A minibinder for a TonB C-terminal domain

Our target is a TonB C-terminal domain-containing protein from Flavipsychrobacter stenotrophus, with this sequence: MPSPPYDMIQYLSNNITYPEKAHKKGIQGRVAISFIVNNDGSITDVTVVQPVSPDIDAEAVRVISTMPKWRPGRQNGKPVSVIYTQPINFKLN

We start from this 79-residue minibinder: MNISEEEALEIVRYINETRRRGKGKLSPDKNAKVIESLVRETGSEEIARERDRLLRLAEEKGESREAIVAPFGPSIEIQ

The site centers on the target strand running from Val82 to Lys91. The binder's tail lies along it, pairing backbone to backbone and reaching the target's Ile9, Leu12 and Ile16. The binder's first two helices cover a neighboring surface that includes the target's Arg30, Ile36 and Val49. Every structure and binding effect we discuss is computed, not measured. Each step alters the working design, our best so far.

Step 1. We begin with E7A, in the binder's first helix, where Glu7 rests against the target's Arg30 and forms a salt bridge with it. With E7A applied, predicted binding is greatly reduced. The variant cannot be placed on the target with any confidence. Alanine has no charge to offer the arginine, which suggests that this pairing helps anchor the binder. We keep Glu7.

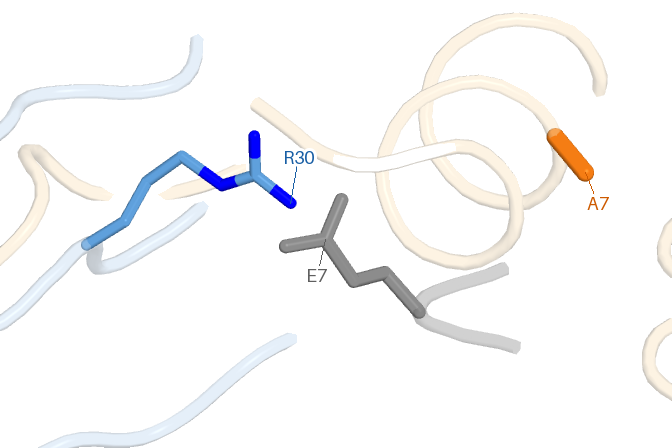
E7A near the target's Arg30, with the variant overlaid on the earlier pose, the old side chain in gray, the new one in orange and the target in blue. Here and below, any dashes link polar atoms that lie close in one sampled model; the discussion ignores those that don't recur across predictions.

Step 2. Next is I68L, in the tail. Ile68 touches the target's Met1, Val80 and Val82, and its backbone hydrogen-bonds to Ser81 and Ile83. The predicted effect on binding is essentially null. Leucine loses Met1 but keeps the rest, and the binder's Gly73 gains a backbone bond to the target's Thr85. Either hydrophobic shape seems to serve, and the working design stands.

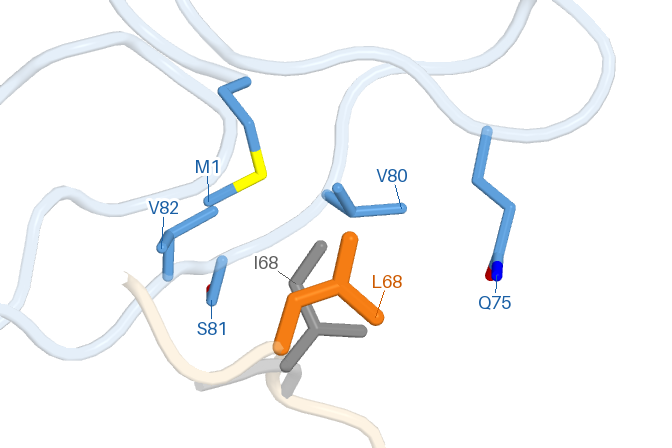
I68L with the target's Met1, Val80, Ser81 and Val82.

Step 3. One position earlier, A67T replaces an alanine that lies against the target's Ser81 and Ile83. The short version: likely better binding. Threonine contacts Val82 and Ile83, and the binder's Gly73 pairs with the target's Thr85, although the binder's Lys30 loses a salt bridge to the target's Asp45. The Gly73 bond also appears in step 2 without benefit, so threonine's own fit, or its liking for extended backbone, is the likelier cause. We carry A67T forward.

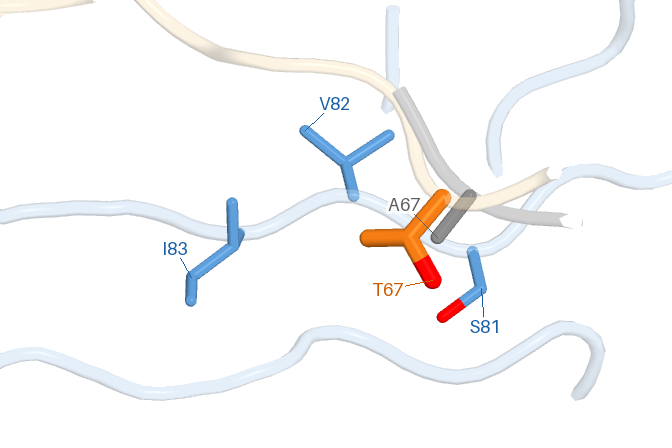
A67T beside the target's Ser81, Val82 and Ile83.

Step 4. I78Q alters the binder's short terminal strand. Ile78 nestles against the target's Ile16, Ile88 and Phe90, with backbone bonds to Asn89 and Lys91. Given I78Q, we would expect diminished binding. Glutamine preserves the backbone pairing but loses Ile88, and its polar amide is probably a poor match for such greasy neighbors. Ile78 stays.

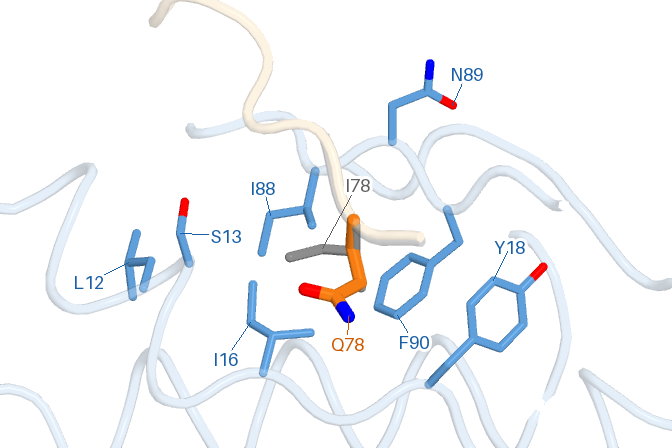
I78Q among the target's Ile16, Ile88, Asn89 and Phe90.

Step 5. Now we take S37N and E77Y together. Ser37, in the second helix, only grazes the target's Thr85, while Glu77 contacts and hydrogen-bonds to the target's Asn89. When introduced into this binder, the pair has little effect on predicted binding. Asn37 makes no lasting contact, and Tyr77 gives up the hydrogen bond but lies across Asn89 and Lys91. The broader packing may offset the lost bond. Neither substitution is kept.

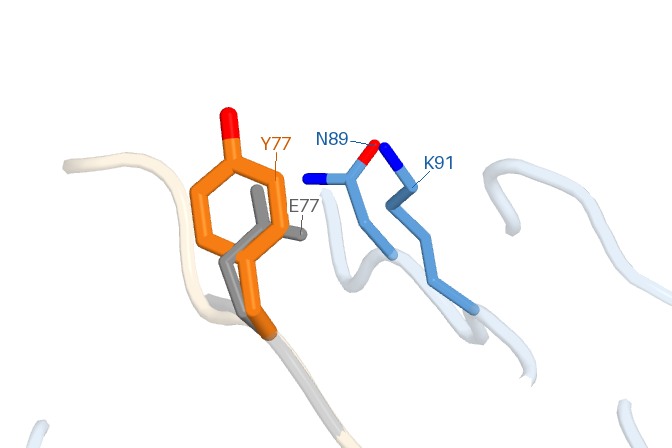
E77Y with the target's Asn89 and Lys91.

Step 6. L26A and E77K also come as a pair. Leu26, in a binder loop, touches the target's Thr47, and Glu77 has its bond to Asn89. With both applied, binding is presumably reduced in this prediction. Ala26 no longer holds on to the target, and Lys77 leaves Asn89 for the target's Lys91. Lost packing or neighboring positive charges could be responsible, and we cannot separate them. We keep Leu26 and Glu77.

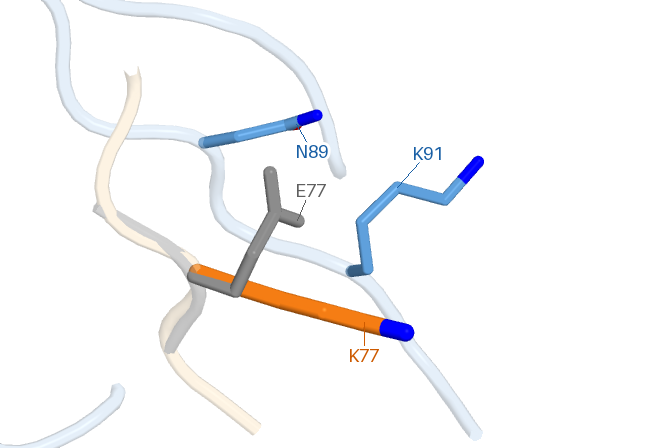
E77K with the target's Asn89 and Lys91.

Step 7. I68L returns, this time with S75T. In the working design, Ile68 touches the target's Gln75 and Val80, and the binder's Ser75 touches Pro87. The predicted effect of the pair is favorable. Leu68 retains Val80 and the backbone bonds to Ser81 and Ile83, while Thr75 contacts the target's Asn89. It is tempting to credit threonine, but I68L was tried alone only before A67T, and S75T is never tried alone. Both join the working design.

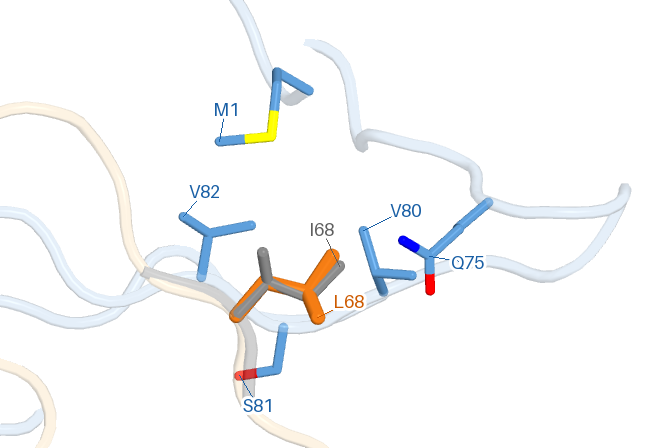
I68L with the target's Gln75, Val80, Ser81 and Val82.

Step 8. K30E reverses a charge in the binder's second helix, where Lys30 leans on the target's Ile36. In short: likely worse binding. Glutamate contacts Ile83 instead. Remember that this lysine paired with the target's Asp45 in the starting design. Even with that salt bridge gone, an acid here may be repelled by the aspartate. Lys30 stays.

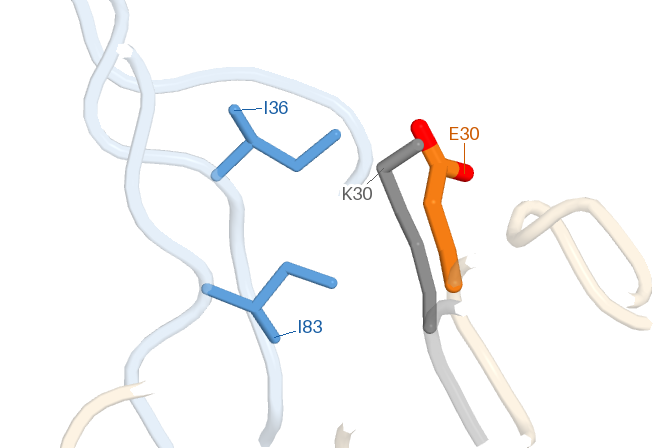
K30E near the target's Ile36 and Ile83.

Step 9. Back in the tail, P74E replaces a proline whose backbone hydrogen-bonds to the target's Gln86. Given P74E, expected binding is about unaltered. Glutamate makes the same backbone bond, so the proline ring appears dispensable for that contact. With nothing gained, we retain Pro74.

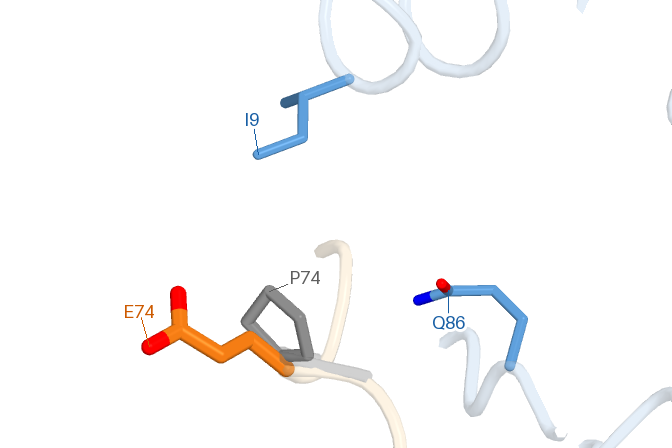
P74E near the target's Ile9 and Gln86.

Step 10. I76V shortens a residue in the binder's terminal strand. Ile76 meets the target's Ile9, Leu12, Gln86 and Ile88, and pairs through its backbone with Pro87 and Asn89. Introducing I76V leaves predicted binding much the same. Valine loses Gln86 but keeps the hydrophobic partners and the pairing, which are probably what matter here. The working design is unchanged.

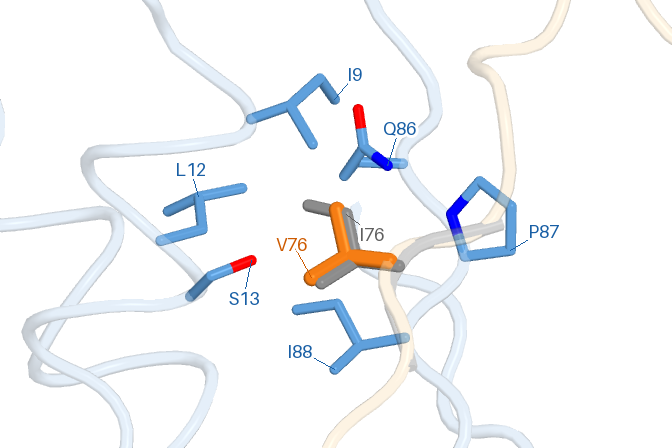
I76V among the target's Ile9, Leu12, Gln86 and Ile88.

Step 11. G24A adds a methyl group in a binder loop, where Gly24 has no regular contact with the target. With G24A applied, binding is predicted to be maintained. Alanine makes no steady contact either, and the loop apparently accommodates it. We leave Gly24 in place.

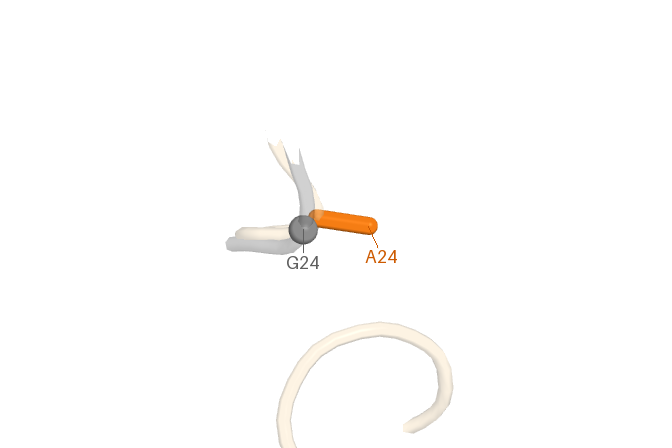
G24A, with no target residue near enough to show.

Step 12. I11V trims the binder's first helix where Ile11 sits against the target's Val49 and Gln50. The computed effect on binding is unfavorable. Valine touches the same partners, so the local contacts do not explain the loss. It may fill the space less snugly, and it is generally less comfortable in a helix. Notice that the same substitution is tolerated in the strand at position 76. Ile11 stays.

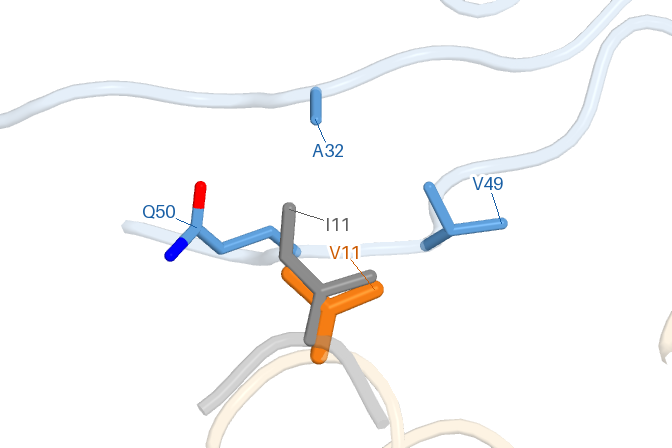
I11V against the target's Ala32, Val49 and Gln50.

Step 13. N31Y puts an aromatic ring in the second helix, where Asn31 makes no consistent contact with the target. The brief answer: likely better binding. Tyrosine just brushes the target's Thr47 and Val49, and the binder's Val34 now settles against Val49. The ring may help cover this patch, though such light contact is an incomplete explanation. N31Y enters the working design.

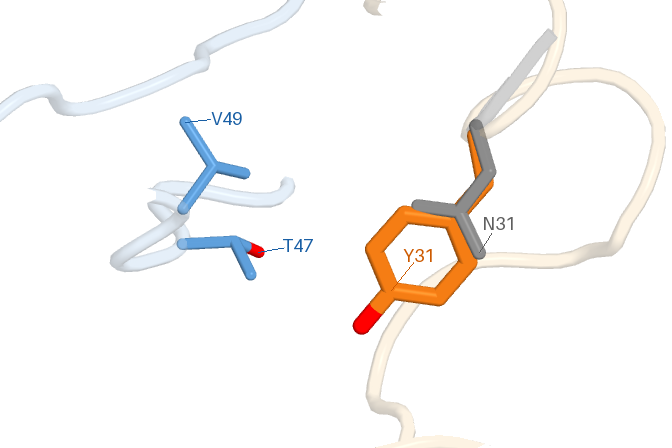
N31Y beside the target's Thr47 and Val49.

Step 14. We combine F72Y with P74E. Phe72 lies on the target's Thr85 and Pro87, and Pro74 has its backbone bond to Gln86. Given this pair, we would expect roughly unaltered binding. Both new residues preserve those contacts. The target's Arg30 gains a hydrogen bond from the binder's Thr75 and loses touch with its Ile3. Either aromatic ring seems to fit at position 72, and we adopt neither substitution.

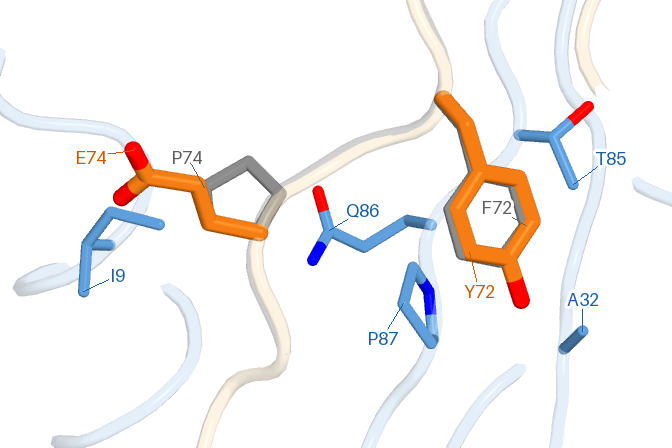
F72Y and P74E with the target's Thr85, Gln86 and Pro87.

Step 15. P74L tries a hydrophobic side chain in place of that same proline, the one bonded to the target's Gln86. In this binder, P74L severely impairs predicted binding. Leu74 has no stable contact with the target, and the binder's Ile3 and Val34 lose Arg30 and Ile83, respectively. Since glutamate is tolerated, losing proline cannot be the whole reason. Leucine may favor a different path for the loop, but the contacts do not tell us why. Pro74 stays.

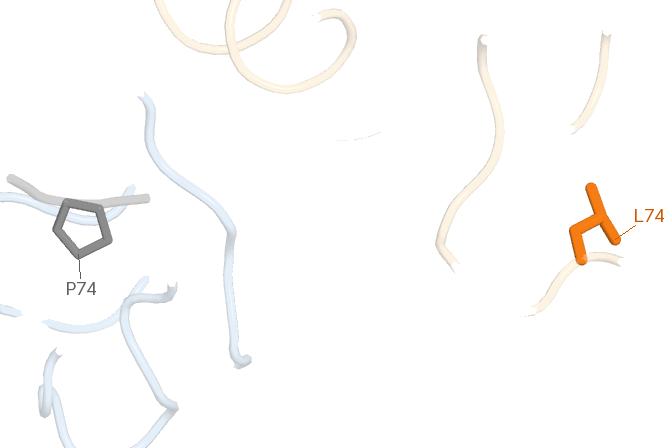
P74L, with the old binder overlaid on the new pose and no target residue close enough to draw.

Step 16. A70V enlarges a tail residue that touches the target's Tyr84 and shares a backbone bond with Ile83. With A70V applied, predicted binding is reduced. Val70 only skims Ile83. The binder's Val69 takes over the backbone pairing there, and Leu68 loses its bonds to Ser81 and Ile83. The tail seems to slip out of register, perhaps because valine branches so close to the backbone. We keep Ala70.

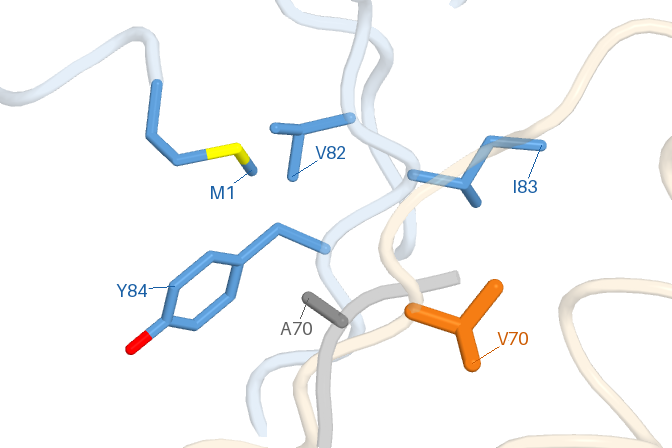
A70V with the target's Val82, Ile83 and Tyr84.

Step 17. E7D shortens the glutamate that lies against the target's Arg30 and forms a salt bridge with it. The predicted effect is about null. Aspartate loses the packing but holds the salt bridge. Set beside the alanine in step 1, this suggests that charge matters more than length. Glu7 remains.

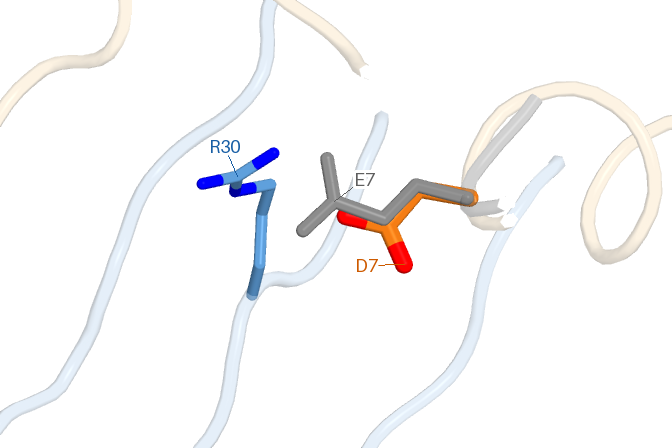
E7D facing the target's Arg30.

Step 18. A70M revisits the alanine that touches the target's Tyr84 and pairs with Ile83. The short version: likely no change in binding. Methionine keeps the backbone bond and spreads over the target's Met1, Val82, Ile83 and Tyr84, without evident benefit. So size alone is unlikely to be valine's problem, and branching remains plausible. We keep Ala70.

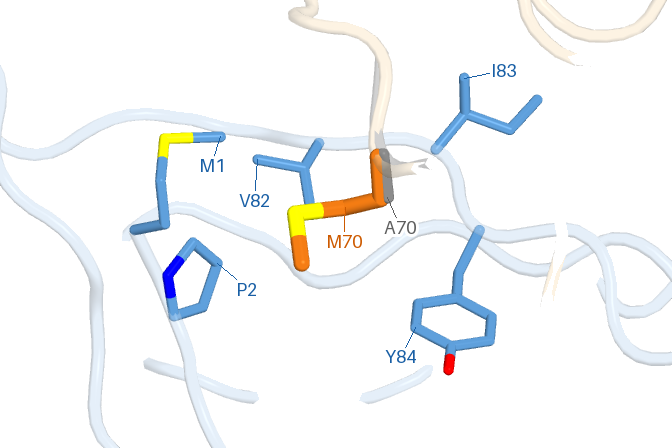
A70M with the target's Met1, Val82, Ile83 and Tyr84.

The best design overall is the one from step 13, carrying N31Y, A67T, I68L and S75T. It is predicted to bind far better than the starting design, with a confidently modelled interface. Here is its sequence: MNISEEEALEIVRYINETRRRGKGKLSPDKYAKVIESLVRETGSEEIARERDRLLRLAEEKGESRETLVAPFGPTIEIQ

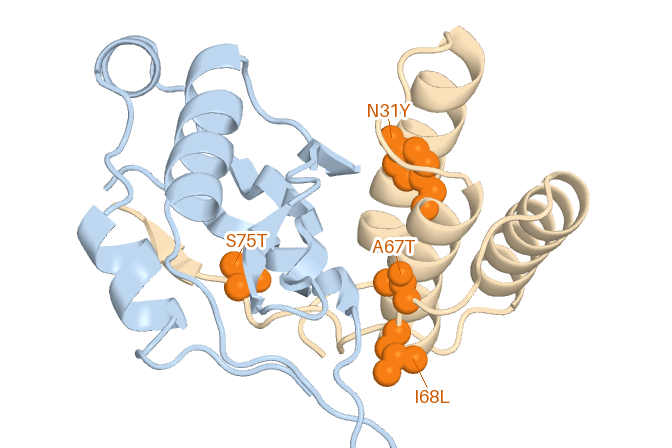
The final complex, with the target in pale blue, the binder in pale orange and the substituted side chains as orange spheres.

So what does this target want? The predictions favor a tail held in register along the target's Ser81 to Lys91, through the backbone of binder positions 68, 70, 73, 74, 76 and 78. Along that tail they favor threonine at 67, leucine at 68 together with threonine at 75, and hydrophobic side chains at 76 and 78 for the patch around the target's Leu12, Ile88 and Phe90. They accept alanine or methionine at 70, either aromatic tried at 72, and proline or glutamate at 74.

On the binder's helices, the predictions favor an acid at 7 facing the target's Arg30, isoleucine at 11 and tyrosine at 31 near the target's Val49, and lysine at 30 on the side toward Asp45.

Above all, they argue against removing the charge at binder position 7 or placing leucine at 74. They also disfavor valine at 11 or 70, glutamate at 30, glutamine at 78, and alanine at 26 combined with lysine at 77.